# Mutating a nanobody against a nuclear transport factor 2 family protein

Target, a nuclear transport factor 2 family protein from Dechloromonas agitata: MPDQPTTRFNPEAQSLWDHVTHRWSLARDHDAAAIRPLLHPASVGWDMNSPLPHDREAAVQSVAGDSPRVIEHALKPLSVRVYDHSVGVAHDTYTATRGAEGSGARQITGKWSEVYLGRKGTWLMINVSGKPDVDAERERNP

Starting nanobody, numbered sequentially along its chain: QVQLQESGGGLVQPGGSLRLSCAASGTTISNRIMGWYRQAPGKERELVASIYTNGNAYYAESVEGRFTISRDNVKNTLYLQMNSLKPEDTAMYYCRDYDTRSWGQGTQVTVSS

Computed backbone of the complex, before any changes:
């Protein structure tokens, strides 16, 4: 049976989803030091609004950067699969509410595709790609 | 309102053991990701361990094999068992609830001979 969007996963897929959720919480909280060891040294990410993918250090810097405060966030799994006990792939959507202190909050949504290597009870991210659902121009011209 | 209260810190010799507790109120911890952080003087707060909803755990490399995170759903309490303690483990230890973004007040662990 295929996984349900909001139901429990088999144990291996649940382990992956918990790890995805954990990493997302660390990123939400700008915890760059905790994020670094969760990324493979050769990991590659791609914000598809950017012309080029980025390496691990750029990902860590983006977590540490002076980005808007995240007031609220939620992830929804679309597909969570583990292959050969060693490769995990998660596709998910996100909703995040961000705002500067004392200004109106903005809600953004988008999609992530994430790839992990499995190692004895834990996961190491090797790839993440994402795209916002809303054009960047709409966010600039509310 | 979520409240987290740490206890179990103290002074211990190198190689000794301590068990930290974090009692939670205003929420249940059984189905969420919880963590332990520590902060040594003059350093940034750092993640030590997290426990996932399924009971699996993440550990920082510096403590893996020595520390064990666990929880008791009946007592609504998170634990950190710390074995083979080293002077570099000296820090204020904080409990973290990622869902509510709550911190405890901290409990001091001091490892010295």
């Amino acid at each position: 049976m295929p996984d349900q969007p909001t139901t429990r996963f088999n144990p291996e897929a649940q382990s992956l989803w918990d790890h995805v959720t954990h990493r997302w919480s660390l990123a939400r909280d700008h915890d760059a030091a905790a994020i670094r060891p969760l990324l493979h040294p050769a990991s590659v990410g791609w914000d598809m609004n950017s012309p080029l993918p980025h390496d691990r250090e750029a990902a860590v810097q983006s977590v540490a950067g002076d980005s808007p405060r995240v007031i609220e966030h939620a992830l929804k799994p679309l597909s969570v699969r583990v292959y050969d006990h060693s490769v995990g792939v998660a596709h998910d959507t996100y909703t995040a509410t961000r705002g500067a202190e004392g200004s109106g909050a903005r809600q953004i949504t988008g999609k992530w595709s994430e790839v992990y290597l499995g190692r004895k009870g834990t996961w190491l991210m090797i790839n993440v790609s994402g795209k916002p659902d809303v054009d960047a121009e709409r966010e600039r011209n509310p | 309102q979520v409240q987290l209260q740490e206890s179990g810190g103290g002074l211990v010799q190198p190689g000794g053991s301590l068990r930290l507790s974090c009692a939670a109120s205003g929420t249940t911890i059984s189905n969420r990701i919880m963590g332990w952080y520590r902060q040594a003087p003059g350093k940034e707060r750092e993640l030590v361990a997290s426990i996932y909803t399924n009971g699996n755990a993440y550990y920082a490399e510096s403590v893996e094999g020595r520390f064990t995170i666990s929880r008791d759903n009946v007592k609504n309490t998170l634990y950190l068992q710390m074995n083979s303690l080293k002077p570099e483990d000296t820090a204020m230890y904080y409990c973290r609830d990622y869902d509510t973004r709550s911190w405890g007040q901290g409990t001091q662990v001091t490892v010295s001979s």

All structures and binding changes here are computational predictions, not measurements.

1. Q: What do I33L in the nanobody's CDR1 loop and N54S in CDR2 do? A: Computed binding goes up, and this variant becomes the reference, the design that new mutations build on. L33 still touches the target's helical H22 but loses target T21. Where N54 only grazes the surface, the shorter S54 rests against target Q14 and hydrogen-bonds to target D18, whose carboxylate suits a hydroxyl donor. Nearby, binder N56 gains a hydrogen bond to D18, binder T53 loses one, and binder Y52 lets go of target H19. The rearrangement around D18 may explain the gain, but neither mutation is tested alone.

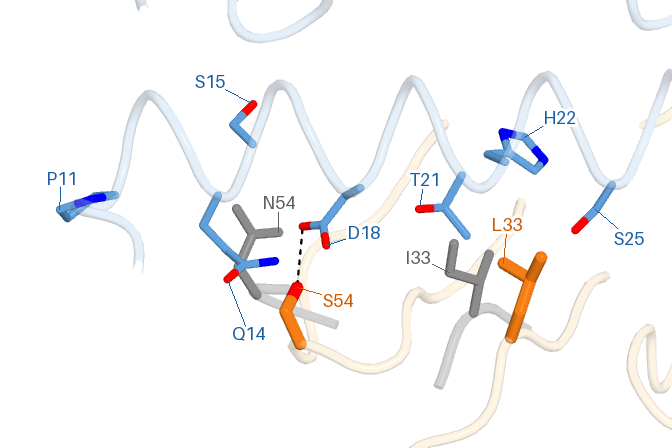
I33L and N54S, with old side chains gray, new ones orange, and target residues including Q14, D18, T21 and H22 blue. Only one of the repeated predictions is pictured each time, with dashes for its possible hydrogen bonds; the description keeps to bonds found in a majority of the models.

2. Q: What happens with L33S and, in CDR3, R101W? A: The variant is predicted to bind far worse, so the reference stays. R101 normally lies against target R28 despite their like charges, forms a salt bridge with target D29 and hydrogen-bonds to the backbone of target V70. The variant cannot be placed reliably, so any explanation is inferred: tryptophan has no charge to offer D29, and serine has less surface than leucine to cover target H22.

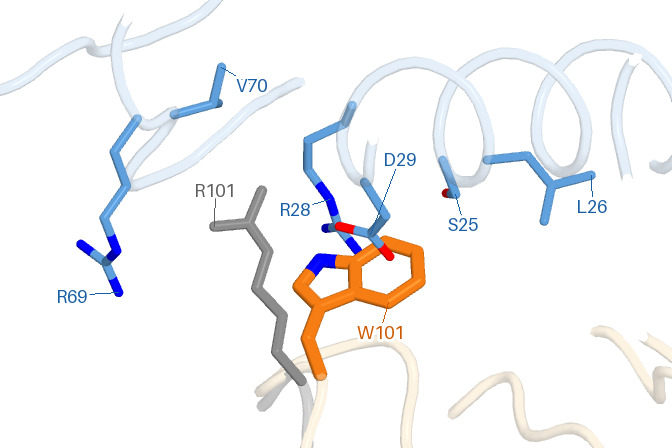
R101W laid onto the reference's pose, near target R28, D29 and V70.

3. Q: How do Y52F in CDR2 and Y98F in CDR3 fare? A: They are predicted to improve binding, and both enter the reference. Each removes a hydroxyl and keeps the ring. F52 gives up a hydrogen bond to target H22 but still lies against it and target D18. F98 retains the contact with target L26 and the backbone hydrogen bond to target R28. No new contact explains the gain, though phenylalanine may be easier to bury away from water.

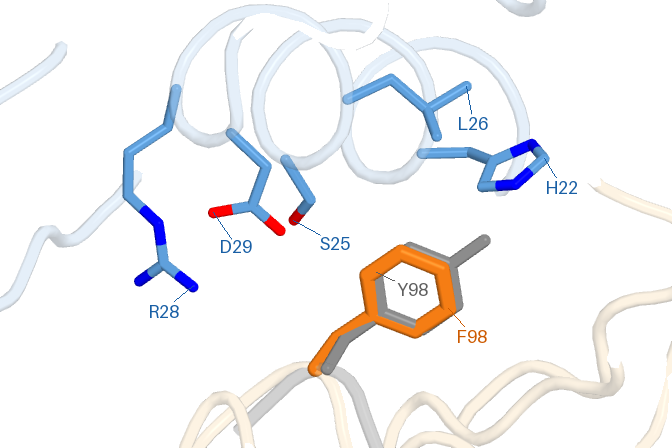
Y98F beside target H22, S25, L26 and R28.

4. Q: What if those positions take F52I and F98L? A: Computed binding goes down sharply, and neither is kept. No dependable arrangement of the complex emerges. Both replacements are hydrophobic, which suggests that at least one position also needs the broad, flat face that phenylalanine presents to target H22 or L26.

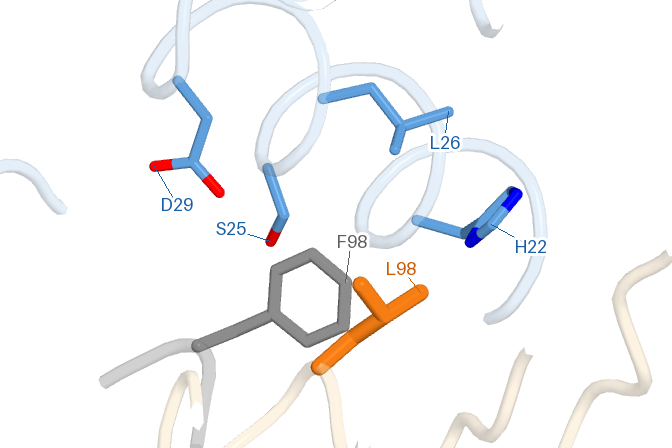
F98L with target H22, S25, L26 and D29.

5. Q: What comes of F52Y with S54E? A: The pair is predicted to impair binding greatly and is dropped. Y52 regains its hydrogen bond to target H22 and touches target H19. E54 still meets target Q14 but loses serine's hydrogen bond to target D18. Replacing a donor with a negative charge near an aspartate is a plausible cause, although the restored tyrosine may share the cost.

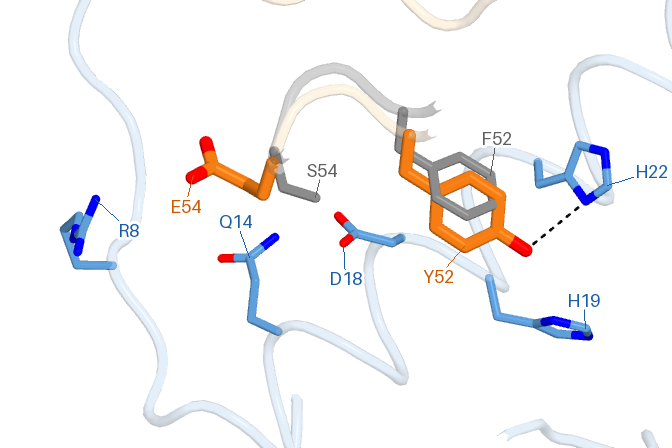
F52Y and S54E among target Q14, D18, H19 and H22.

6. Q: How does the design respond to F98N and R101L in CDR3? A: It is predicted to bind much worse, leaving the reference unchanged. Its position on the target becomes uncertain. The chemistry looks mismatched at both sites: small, polar asparagine replaces a ring beside the target's hydrophobic L26, while leucine can neither pair with target D29 nor donate a side-chain hydrogen bond to target V70.

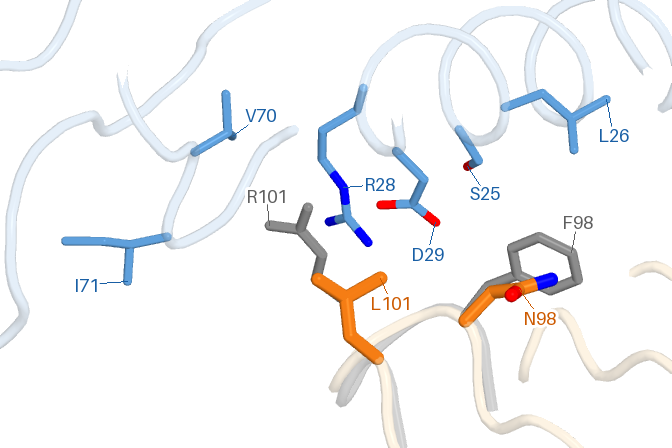
R101L and F98N laid onto the reference's pose, near target L26, R28, D29 and V70.

7. Q: What about Y58P in CDR2 together with F98W? A: Computed binding falls steeply, and the variant is set aside without a trustworthy placement. In the reference, Y58 leans on the target's helical residues H22 and L38. Proline removes that aromatic surface and may distort the backbone, while tryptophan may be too bulky beside target L26.

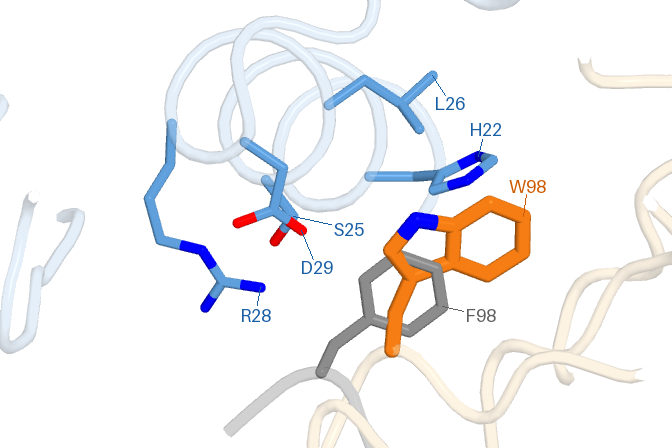
F98W near target H22, S25, L26 and R28.

8. Q: What is the effect of F98L with R101M? A: Predicted binding is far worse, so the reference holds. The new contacts cannot be established. Methionine is long and flexible like arginine, but lacks the charged tip that engages target D29 and V70. Leucine at 98 also appears in trial 4, again with a partner mutation, so its own cost is unknown.

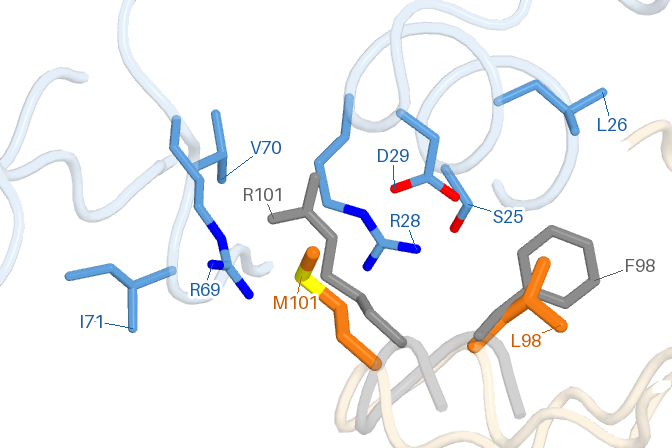
R101M and F98L beside target L26, R28, D29 and V70.

9. Q: How do S54I and Y58T affect the design? A: They are predicted to impair binding severely and are not carried forward. The model finds no convincing fit. Isoleucine cannot supply serine's hydrogen bond to target D18, and threonine is probably too short to span target H22 and L38 as tyrosine does.

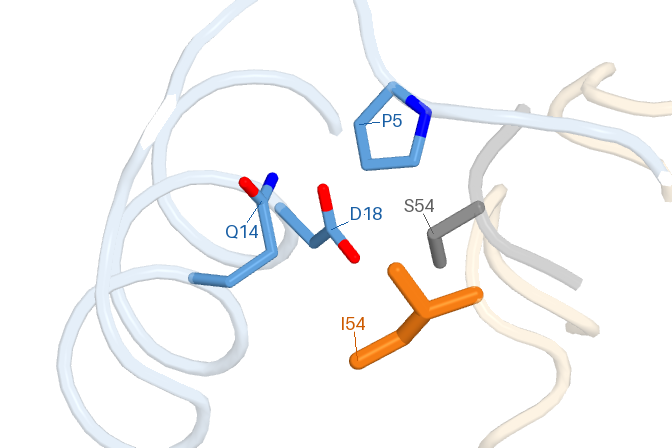
S54I with target P5, Q14 and D18.

10. Q: What follows from S50N in CDR2 plus R101W? A: Computed binding goes far down, and both are discarded. The reference's S50 sits against target H22 and hydrogen-bonds to it. With the variant's geometry unresolved, one possibility is that the larger asparagine crowds that histidine. Tryptophan also removes the charge that pairs with target D29, as in trial 2.

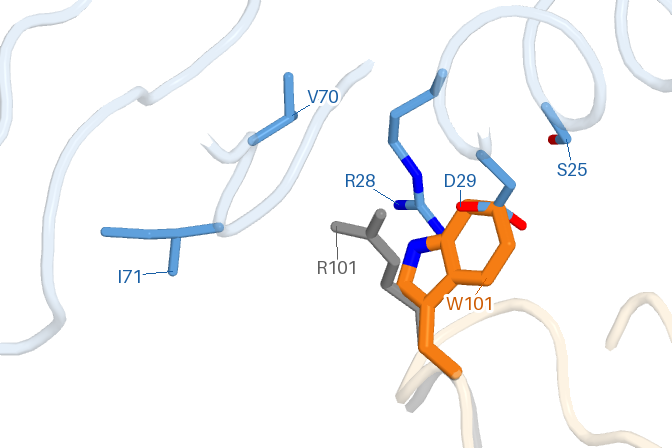
R101W laid onto the reference's pose, with target R28, D29, V70 and I71.

11. Q: What do S54R and R101Q do together? A: The variant is predicted to bind much worse and is dropped, with no clear binding arrangement. Arginine at 54 could in principle attract target D18, but may not fit where serine does. Glutamine at 101 can donate hydrogen bonds, yet is shorter than arginine and cannot form a salt bridge with target D29.

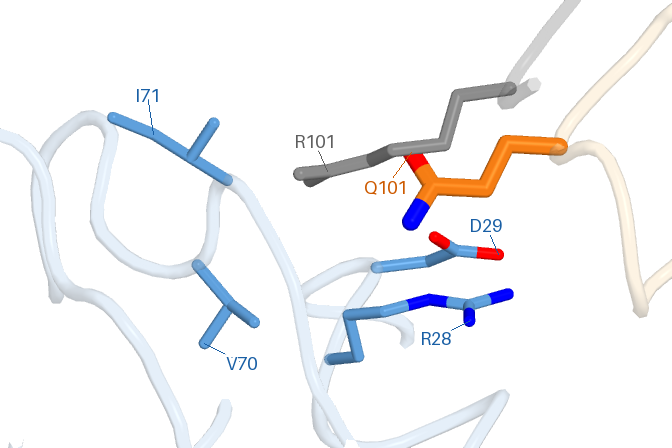
R101Q near target R28, D29, V70 and I71.

12. Q: What happens with R32N in CDR1 and T53S in CDR2? A: Computed binding goes up, and both mutations join the reference. Neither position touches the target consistently before or after, so the contacts do not explain the result. An indirect effect on loop shape or overall charge is possible.

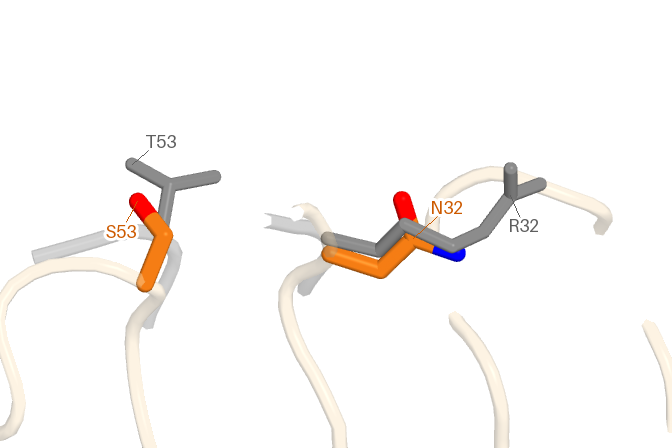
R32N and T53S, with no target residue close enough to be drawn.

13. Q: How do F52Q and N56T in CDR2 fare? A: They are predicted to impair binding greatly, and the reference stays as it is. The modelled complex is too uncertain to show new contacts. Glutamine removes the ring lying against target D18 and H22, and threonine, although polar, may not reach D18 as asparagine does.

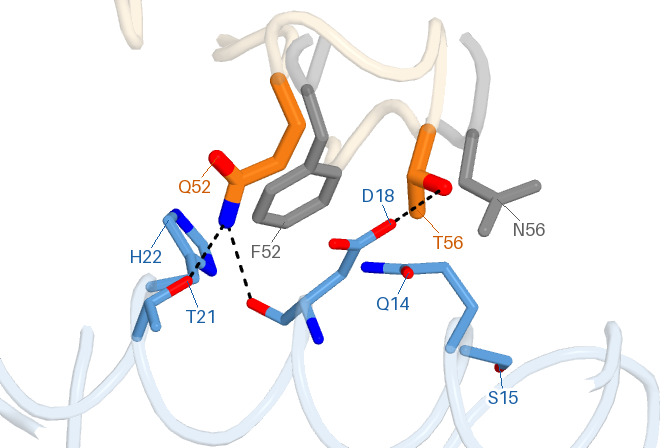
F52Q and N56T among target Q14, S15, D18 and H22.

14. Q: What results from F98V and R101T? A: Computed binding drops a long way, so neither is retained. The nanobody has no well-defined position on the target. These short, branched side chains probably cannot cover the target's stretch from L26 to D29, and threonine offers D29 no opposite charge.

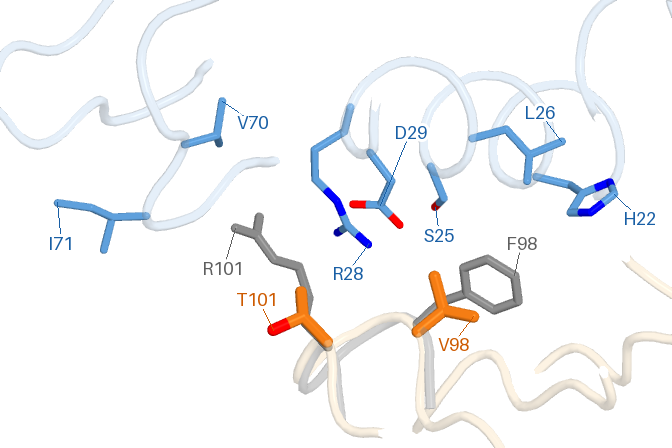
R101T and F98V with target L26, R28, D29 and V70.

15. Q: What about S50T combined with R101Y? A: The variant is predicted to bind worse and is not kept. T50 preserves both the contact and the hydrogen bond with target H22. Y101 lies along target R28 and hydrogen-bonds to it, removing a like-charge pairing, but the links to target D29 and V70 are gone. Those links seem to outweigh the relief from repulsion, though a cost from T50 cannot be excluded. The retained and new contacts may explain why the decline is milder than for the earlier R101 variants.

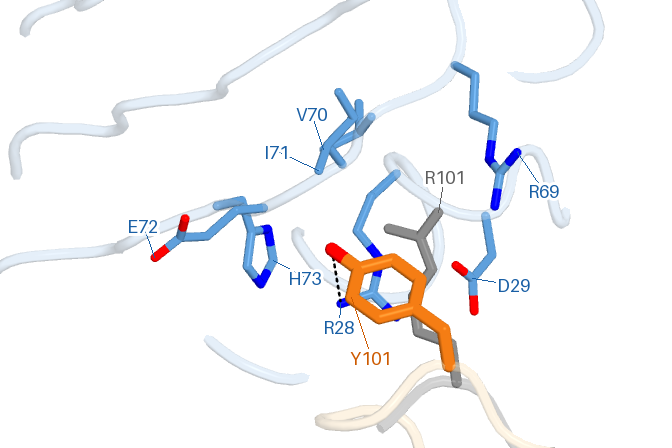
R101Y beside target R28, D29, R69 and V70.

16. Q: What is the effect of N56H and Y58L? A: Predicted binding is much worse, and the reference stands. No reliable placement is found. Histidine may present its donor at an unsuitable angle for target D18, while leucine may cover target H22 and L38 less well than an aromatic ring.

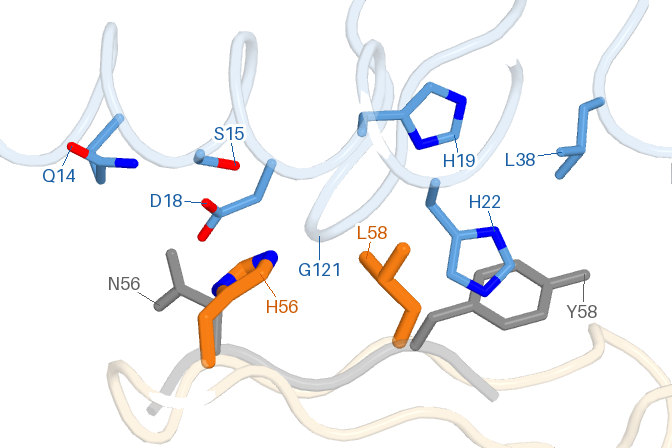
Y58L and N56H near target D18, H19, H22 and L38.

17. Q: How does the design respond to F52M and N56L? A: Computed binding goes down sharply, and both are dropped. How this variant would sit is unclear. Flexible methionine may be a poor substitute for a rigid ring against target H22, and leucine's side chain cannot hydrogen-bond to target D18.

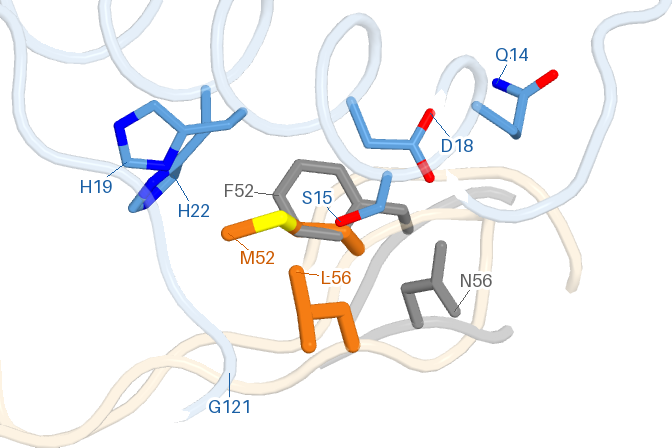
F52M and N56L with target Q14, D18, H19 and H22.

The best design overall comes from trial 12 and is predicted to bind far better than the starting nanobody. It carries R32N, I33L, Y52F, T53S, N54S and Y98F.

Final sequence: QVQLQESGGGLVQPGGSLRLSCAASGTTISNNLMGWYRQAPGKERELVASIFSSGNAYYAESVEGRFTISRDNVKNTLYLQMNSLKPEDTAMYYCRDFDTRSWGQGTQVTVSS

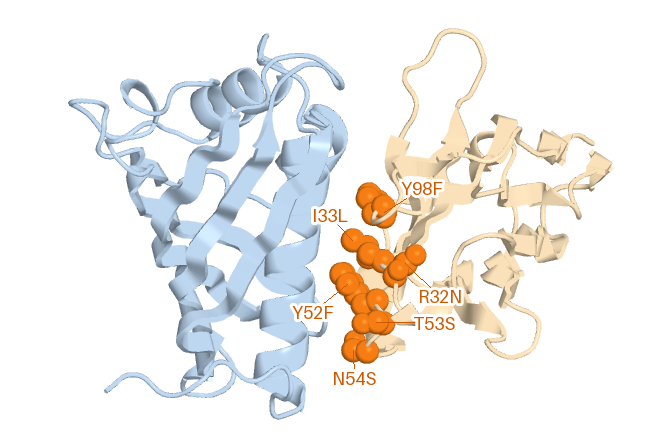
The final complex, with the target pale blue, the binder pale orange and side chains that differ from the start as orange spheres.

What does this target want from a binder? The predictions favor surrounding its H22 with leucine at binder position 33, a small hydroxyl side chain at 50, phenylalanine at 52 and tyrosine at 58, which also reaches target L38. Beside target D18 they favor compact hydrogen-bond donors, the binder's S54 and N56.

In CDR3 they favor phenylalanine at 98 against target L26, and arginine at 101 to reach target D29 and the V70 backbone, even with target R28 close by. Binder R96 also pairs with D29, while framework Y37 hydrogen-bonds to target D31 and framework L47 touches target L26 and A34. No trial tests those supporting positions.

Because every mutation comes paired with another, preferences at single positions remain inferences. On that footing, the predictions argue against non-aromatic residues at binder positions 52, 58 and 98, tryptophan at 98, bulky or charged residues at 54, and replacing N56 or R101. They favor modest changes that preserve the rings, the donors facing target D18 and the positive charge facing target D29.